Student: The target is the NrtR DNA-binding winged helix domain-containing protein from Pseudomonadota, and the binder is an antibody Fv.

Target: MPVDELKNYSLAFDHEKIITAALHRLRQKTMYSLLPVYCLPETFTHGQLLEATEVILGQSIQRKSLIRRFEASGMFEDTGESVATGTRKARLWRRKPNVDFHFFSRNLLTD

Starting design: VH: EVQLQESGAELMKPGASVKISCKATGYTFTKYDIEWIKQRPGHSLEWIGEIEVSDGEGYYNEKVKGKVTFTADASSNTAYMQLSSLTSEDSAVYYCAREDSYGAYWGQGTTLTVSS VL: DIELTQSPATLSVTPGDSVSLSCRASQSVLDELHWYQQKSHESPRLLIKYITESASGIPSRFSGSGSGTDFTLSINSVETEDFGVYFCQQQFLSPVTFGGGTKLDIK

Co-folded model of the target and the binder:
């Protein structure tokens, strides 16, 4: 369900405030981490990660910015397999075993 | 040494199509994306989009939707940008570029002039 | 689209002067703010990446600072080869956008 449609449901006032606060926290965490990967199958493409990230943020982000953060994280490995995406093939990735989730602090260092 | 060599200047009529090339040397062509940037005389730079060379997928600025197509040919280490339905607004210098952790590498630019 | 507003549009200085060029983003671009120099009839040259990091081969007189939406390129003791146009660029939000530029002229 798209997150914007949650506001159209007749929710109790407290529940609406809780949902809005949760969305804000999710968006903040998504800006500083690869948290959207937990919305994806065990194997996934860079395109799937980009789409999930953009849905959560409600904004289009630069693919290169996401890929740089993805590669810098050290959390993922190439499966050696690909999946068809229209007329092209996209590489499939998965989380490495026994690698902890990582928050980026780069943005905080600039302040 | 990383180099991007673009095709030569083009003089075109309105309504035509043109294909600008960007030949890459000095690195593994399929390892890096190629970006395309437009600059009209006396104006700032405008990002057109990029091609993921490894799989041929293009990512475009919405402002150029339907106008621009990116392709790449790994056998010749060359990326291409095709512009269609040319107008005077397409008159500009077009750059290809590639970046990595050390810096950015730009082609020399291709001047496109569209005049009736 | 993220607007990057650069000021001043033109800055006239004498070699040896120190200057600061401003770039303001219409919303946060995290650390994805970069600076380019372009001399007449040349391709852009990357100077500073990620707000503060010098690109390879860039003289130490160039430095960047700022955060969030407000960014500065500083040139300490301008040299004659520094005259040209300076652009800021953001790469966090799509599409990639550039500022309108600051022209650094000799006085």
């Amino acid at each position: 369900m798209p997150v914007d449609e949650l506001k159209n449901y007749s929710l109790a006032f407290d529940h609406e405030k809780i949902i809005t606060a949760a969305l804000h926290r999710l968006r903040q965490k998504t800006m500083y981490s690869l948290l959207p990967v937990y919305c994806l199958p065990e194997t996934f493409t860079h395109g799937q990660l980009l789409e999930a990230t953009e849905v959560i943020l409600g904004q289009s982000i630069q693919r290169k910015s996401l890929i740089r953060r993805f590669e810098a994280s050290g959390m993922f490995e190439d499966t050696g397999e690909s999946v068809a995406t229209g007329t092209r093939k996209a590489r499939l990735w998965r989380r490495k075993p026994n690698v902890d989730f990582h928050f980026f602090s780069r943005n905080l260092l600039t302040d | 040494e990383v180099q991007l060599q673009e095709s030569g200047a083009e003089l075109m009529k309105p309504g035509a199509s043109v294909k600008i090339s960007c030949k890459a040397t000095g690195y593994t062509f399929t390892k890096y994306d190629i970006e395309w940037i437009k600059q009209r005389p006396g104006h700032s730079l405008e990002w057109i989009g990029e091609i993921e060379v490894s799989d041929g997928e293009g990512y475009y600025n919405e402002k150029v939707k339907g106008k621009v197509t990116f392709t790449a040919d790994a056998s010749s280490n060359t990326a291409y940008m095709q512009l269609s339905s040319l107008t005077s607004e397409d008159s500009a210098v077009y750059y290809c570029a590639r970046e990595d952790s050390y810096g950015a590498y730009w082609g020399q630019g291709t001047t496109l002039t569209v005049s009736s | 689209d993220i607007e990057l507003t650069q000021s001043p549009a033109t800055l006239s200085v004498t070699p040896g002067d120190s200057v600061s060029l401003s770039c303001r983003a219409s919303q946060s671009v995290l650390d994805e703010l970069h600076w380019y120099q372009q001399k007449s009839h040349e391709s852009p040259r990357l100077l500073i990446k990620y707000i503060t990091e010098s690109a390879s081969g860039i003289p130490s007189r160039f430095s960047g600072s700022g955060s969030g939406t407000d960014f500065t390129l500083s040139i300490n003791s301008v040299e004659t080869e520094d005259f040209g146009v300076y652009f800021c660029q953001q790469q966090f939000l799509s599409p990639v956008t550039f500022g309108g530029g600051t022209k650094l002229d000799i006085k």

How does it sit?

Tutor: Every structure and binding change here is a computational prediction, not an observation. Numbering runs sequentially along each chain. Heavy D33, E50 and E52 form salt bridges with target R63, and heavy E35 and E99 with target K64. Light CDR-L3 lies along target Q59 to Q62, while light E32 pairs with target R68 and R69.

Student: Would you expect heavy D33F/E52D/G56P with light L30Y to help engagement?

Tutor: No, it should hinder it. The model cannot place this mutant reliably. Removing one acid beside target R63 and shortening another may be responsible, but the substitutions are not separable.

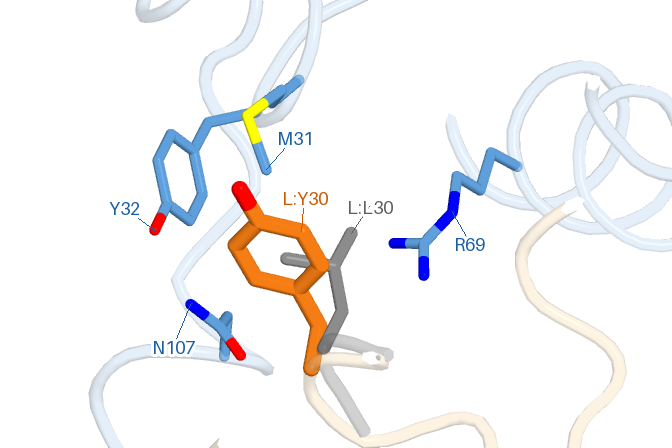
Light L30Y overlaid on the earlier pose near target M31 and Y32, with the old side chain gray, the new orange and the target blue. In every panel, a dashed line is a polar contact in that particular model; the text goes by what most predictions agree on, which may be fewer bonds.

Student: Claim: heavy D55G and the incumbent bind about equally. True or false?

Tutor: True, by prediction. The backbone hydrogen bond to target R88 survives, and heavy E57 now rests against R88. The aspartate side chain seems dispensable, and the incumbent stays.

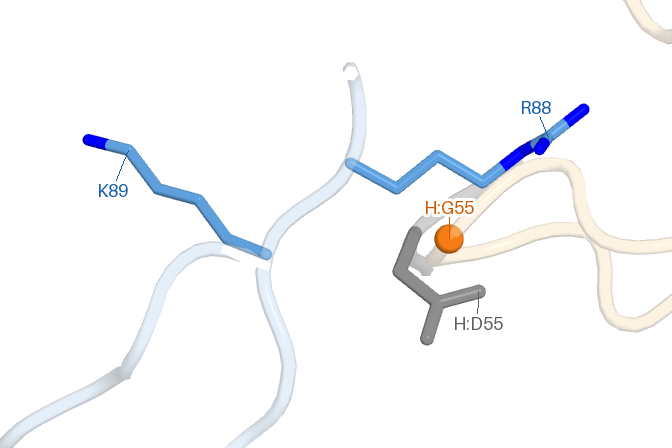
Heavy D55G with target R88 and K89.

Student: Does heavy E50R with light L30I strengthen the hold?

Tutor: No, predicted binding weakens, and no trustworthy pose emerges. Heavy E50 pairs with target R63 beside K64, so arginine there plausibly repels both, though the light substitution could also matter.

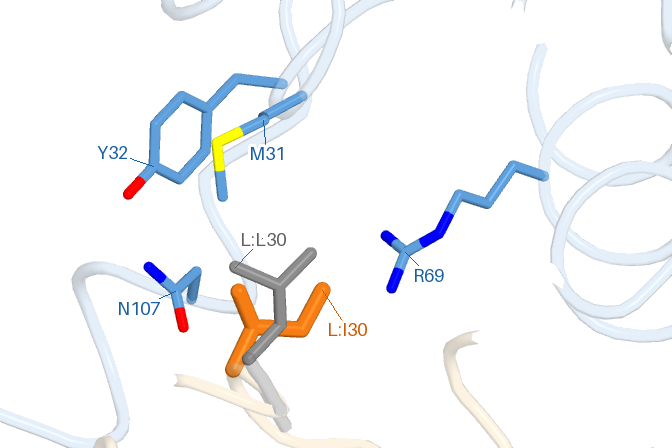
Light L30I overlaid on the earlier pose near target M31 and Y32.

Student: Should light D31N help?

Tutor: Yes, the model favors it, and it becomes the incumbent. A salt bridge with target R106 gives way to a hydrogen bond with the target's L109 backbone, and heavy E57 meets R88. A neutral amide may suit this spot better than a charge.

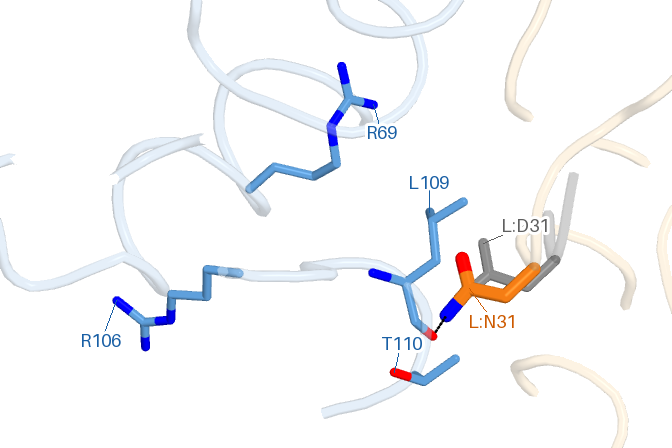
Light D31N with target R106 and L109.

Student: True or false: light L93Y binds about as well as the incumbent?

Tutor: False; it is predicted to bind better, and we keep it. Leucine rests on target Q59, whereas tyrosine also reaches I61, probably burying more surface under its ring.

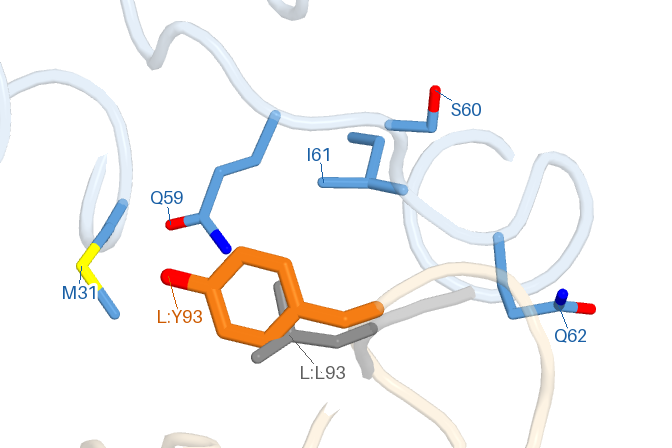
Light L93Y with target Q59 and I61.

Student: Does heavy E50W tighten binding?

Tutor: No, computed binding gets weaker. Tryptophan lies against target R63 and K64 but cannot replace glutamate's salt bridges to them. Heavy D33 and E52 also lose their pairing with R63, so bulk seems to disturb the whole acidic cluster.

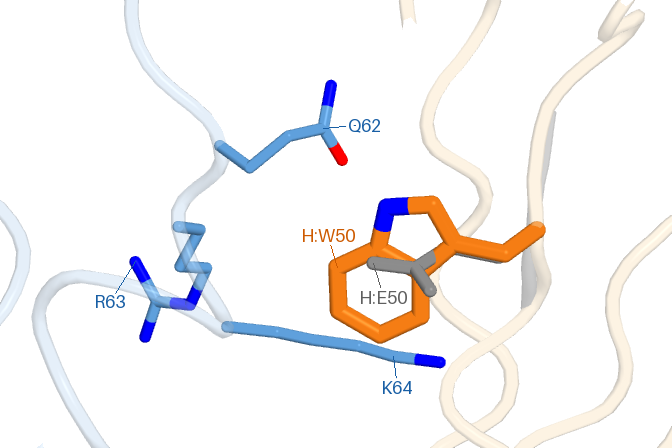
Heavy E50W with target R63 and K64.

Student: Would you expect heavy D55W with light L30I to help?

Tutor: Yes, it should, and both carry forward. Where aspartate only grazes target R88, tryptophan lies against R88 and K89, whose long side chains suit a broad ring. Isoleucine keeps leucine's contacts with target M31 and Y32. Heavy E52 also pairs with R88, and light S94 bonds to the target's I61 backbone. Neither substitution can take sole credit.

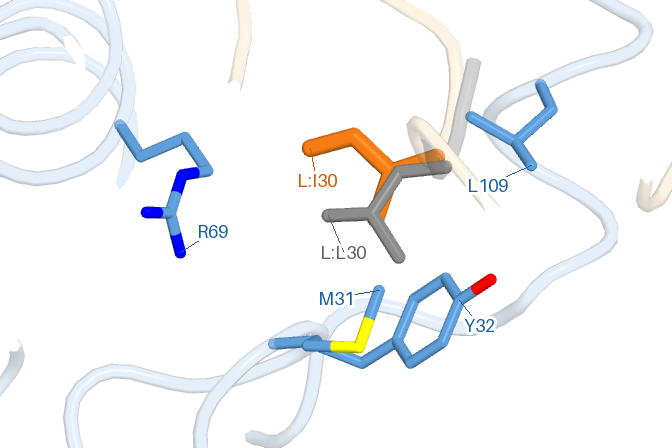
Light L30I with target M31 and Y32.

Student: Claim: light F92Y and the incumbent bind about equally.

Tutor: False; the mutant is predicted to bind worse. It keeps target L57, I61 and the Q62 backbone bond but loses M31, suggesting that a hydroxyl fits this nonpolar patch poorly. Heavy W55 also leaves target K89, and light S94 loses its I61 backbone bond.

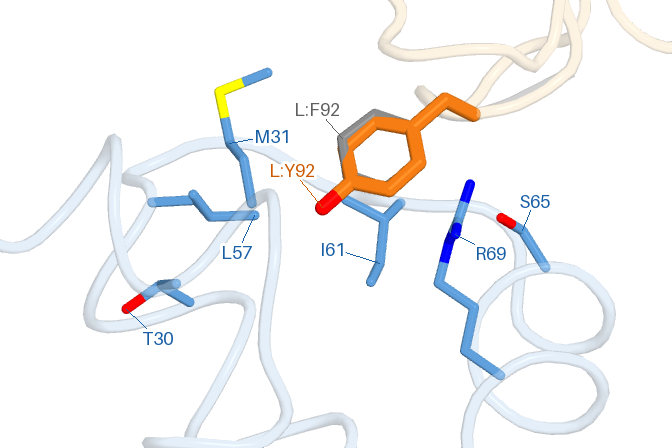
Light F92Y with target M31, L57 and I61.

Student: Does heavy Y59Q with light I30Y/Y93Q/S94V strengthen the hold?

Tutor: No, predicted binding is far weaker, with no dependable pose. The mutant removes rings that lie on target R63 and I61, along with the serine hydroxyl beside Q62. Any of the substitutions could contribute.

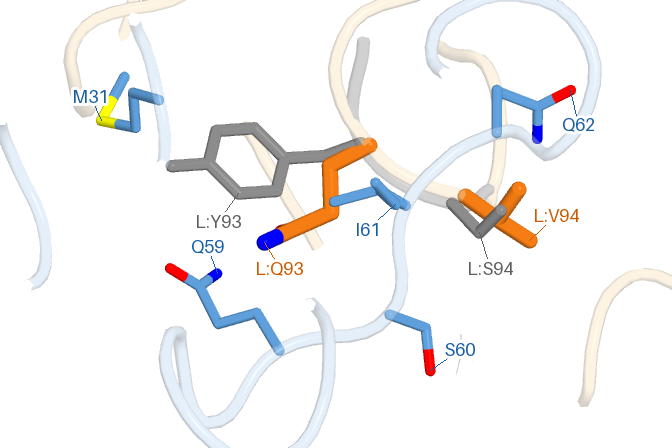
Light Y93Q/S94V overlaid on the earlier pose beside target Q59 to Q62.

Student: Should heavy D33W with light E32H aid engagement?

Tutor: No, it should hinder it greatly, and the pose is uncertain. In the incumbent these acids pair with target R63 and R68 respectively. Replacing both with rings likely leaves those charges poorly matched.

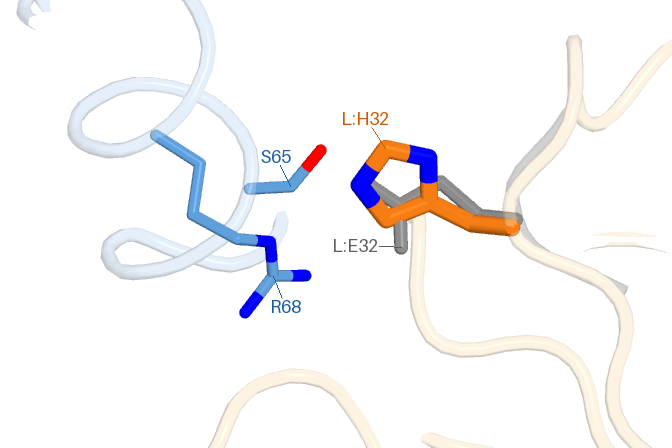
Light E32H overlaid on the earlier pose near target S65 and R68.

Student: True or false: heavy E57D/S101R with light S28A/Q91R binds about like the incumbent?

Tutor: False; the model has it binding better, so it takes over. Heavy D57 keeps the bridge to target R88, and heavy R101 rests on R68, where serine has no stable contact. Light I30 adds target R69 and L109, and heavy D33 replaces E35 in pairing with K64. However, light A28 loses the hydrogen bond to target Y32, light E32 loses its R68 bridge, and light R91 puts positive charge near K64. The contacts do not clearly explain the gain.

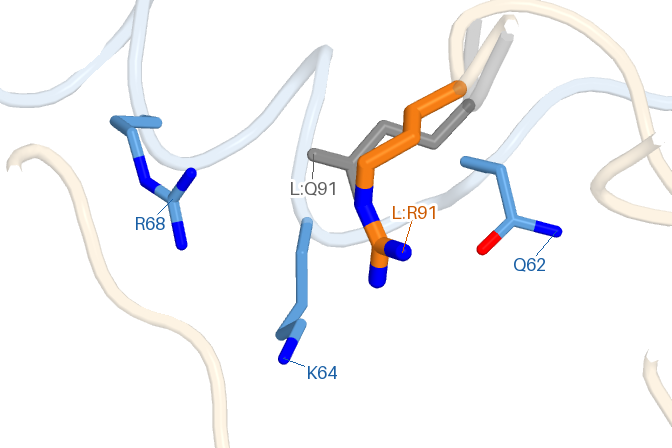
Light Q91R with target Q62, K64 and R68.

Student: Does heavy D57S/Y59L improve the grip?

Tutor: No, modelled binding weakens. Serine gives up the salt bridge to target R88, and leucine loses tyrosine's contact with R63. Heavy E50 also loses R63, and light N31 leaves target L109. Light F92 newly touches target R69, apparently without compensating.

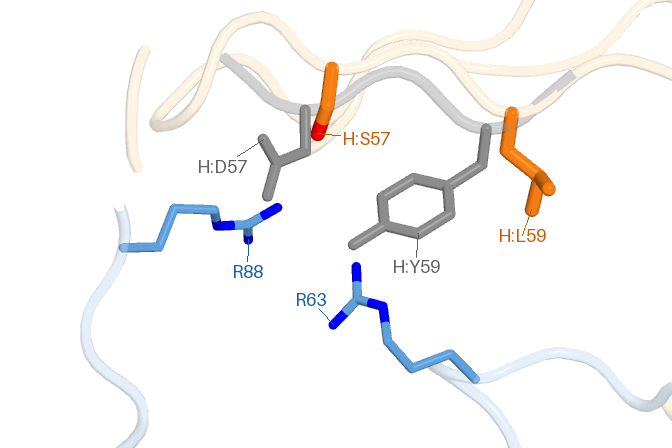
Heavy D57S/Y59L with target R63 and R88.

Student: Would you expect heavy D57E to help?

Tutor: No, predicted engagement seems unaffected, so aspartate stays. Either acid pairs with target R88, which suggests that the earlier E57D contributes little by itself.

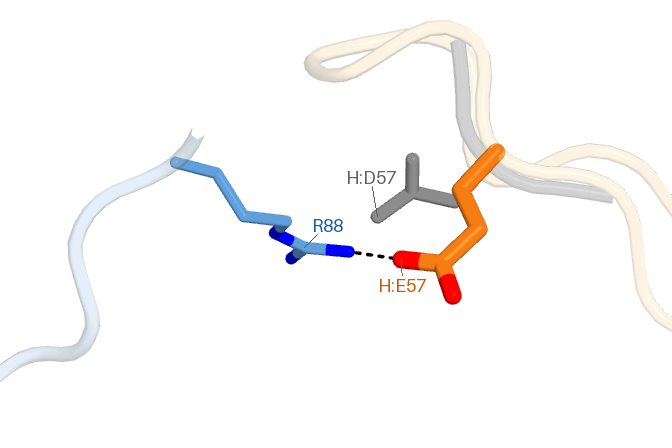
Heavy D57E with target R88.

Student: Claim: heavy Y59H with light A28L/E32D/S94F matches the incumbent.

Tutor: False; it is predicted to bind far worse and cannot be placed reliably. Light S94 fits closely against target S60 to Q62, so phenylalanine may crowd that stretch and break its hydrogen bonds. The accompanying substitutions leave this unproven.

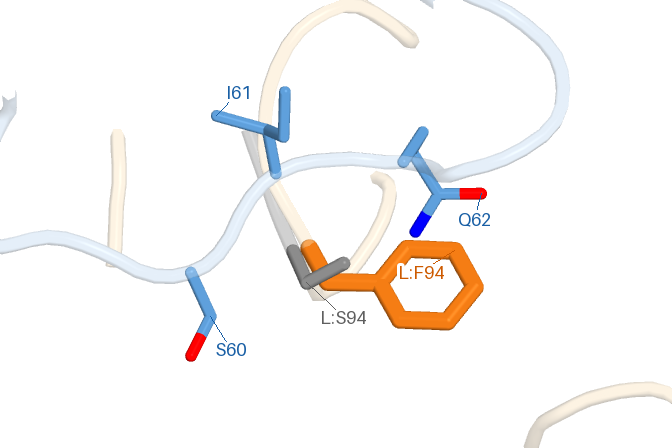
Light S94F overlaid on the earlier pose beside target S60, I61 and Q62.

Student: Does heavy R101N strengthen binding?

Tutor: No, computed binding gets weaker. Asparagine still touches target R68 and even adds a hydrogen bond, while light E32 loses its packing against target S65. Arginine's longer side chain may fit better, but the contacts leave the reason unclear.

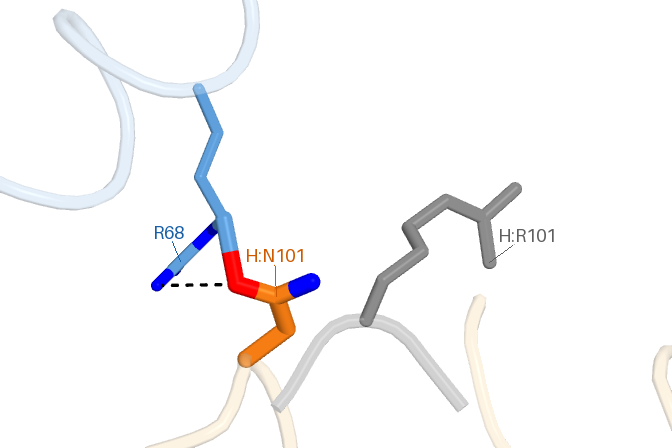
Heavy R101N with target R68, the old binder overlaid on the new pose.

Student: Should light I30F help?

Tutor: No, it should hinder engagement. Phenylalanine keeps target M31 and L109 but loses Y32 and R69, and light F92 loses M31. A compact, branched side chain seems to fit better.

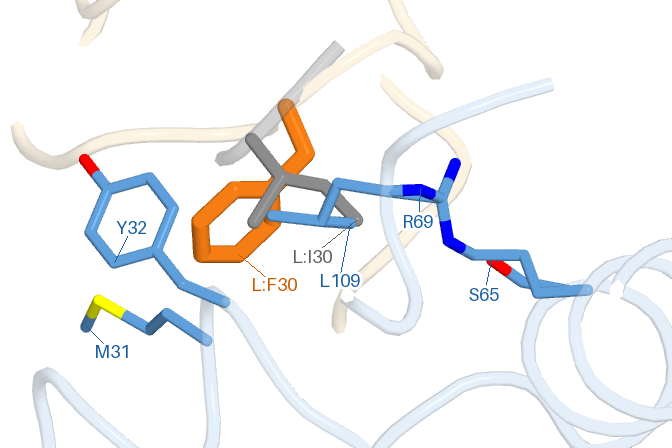
Light I30F with target M31, Y32, R69 and L109.

Student: True or false: heavy E50D and the incumbent bind about equally?

Tutor: True, in the model, so glutamate stays. The shorter acid keeps the bridge to target R63 and loses the one to K64. Charge appears to matter more than reach here.

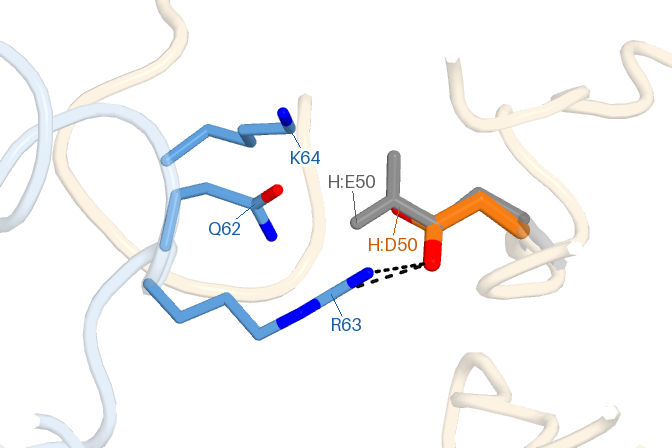
Heavy E50D with target R63 and K64.

Student: Does heavy E52Y with light Q27Y strengthen the hold?

Tutor: No, predicted binding is far weaker. Heavy Y52 touches target R63 but forfeits the salt bridges to R63 and R88, and light Y27 loses glutamine's hydrogen bond to target Q59. Heavy E50 and Y59 lose their R63 contacts too, despite a new backbone bond between heavy W55 and R88. Disruption around R63 is a likely cause, though neither substitution is isolated.

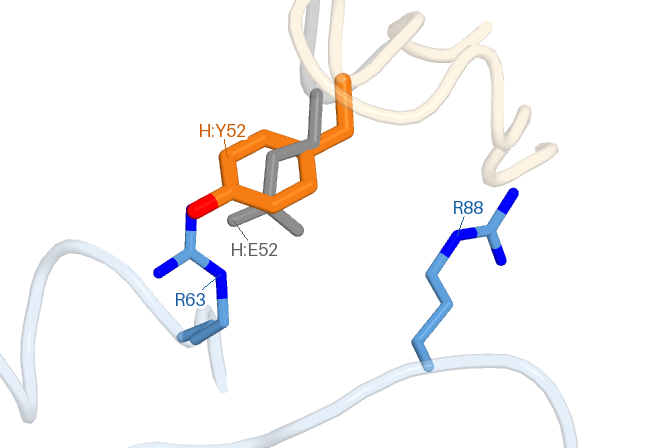
Heavy E52Y with target R63 and R88.

Student: Which design is best overall?

Tutor: The incumbent, carrying heavy D55W/E57D/S101R and light S28A/L30I/D31N/Q91R/L93Y. It has a confidently modelled interface and is predicted to bind far better than the start.

Final design: VH: EVQLQESGAELMKPGASVKISCKATGYTFTKYDIEWIKQRPGHSLEWIGEIEVSWGDGYYNEKVKGKVTFTADASSNTAYMQLSSLTSEDSAVYYCAREDRYGAYWGQGTTLTVSS VL: DIELTQSPATLSVTPGDSVSLSCRASQAVINELHWYQQKSHESPRLLIKYITESASGIPSRFSGSGSGTDFTLSINSVETEDFGVYFCQQRFYSPVTFGGGTKLDIK

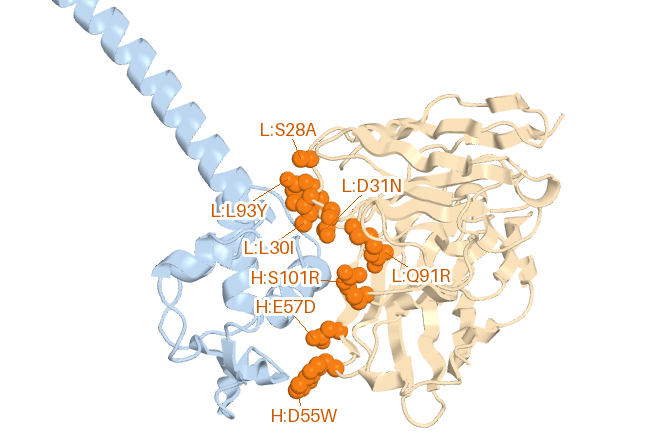
The final complex, with the target pale blue, the binder pale orange and side chains that differ from the start as orange spheres.

Student: What does this target want from a binder?

Tutor: The predictions favor acids at heavy 33, 50, 52 and 57 facing target R63, K64 and R88, with either acid serving at 50 or 57. Heavy W55 and Y59 lay rings against those arginines, and heavy 101 prefers arginine to asparagine beside target R68.

On the light chain, they favor branched I30 and nonpolar F92 around target M31, neutral N31 by L109, aromatic Y93 over Q59 and I61, and small, polar S94 along S60 to Q62.

They disfavor bulk or positive charge in place of the heavy acids, a ring at light 30 and a hydroxyl on light F92. Replacing light E32 or S94 also looks risky, though that evidence comes only from combined substitutions.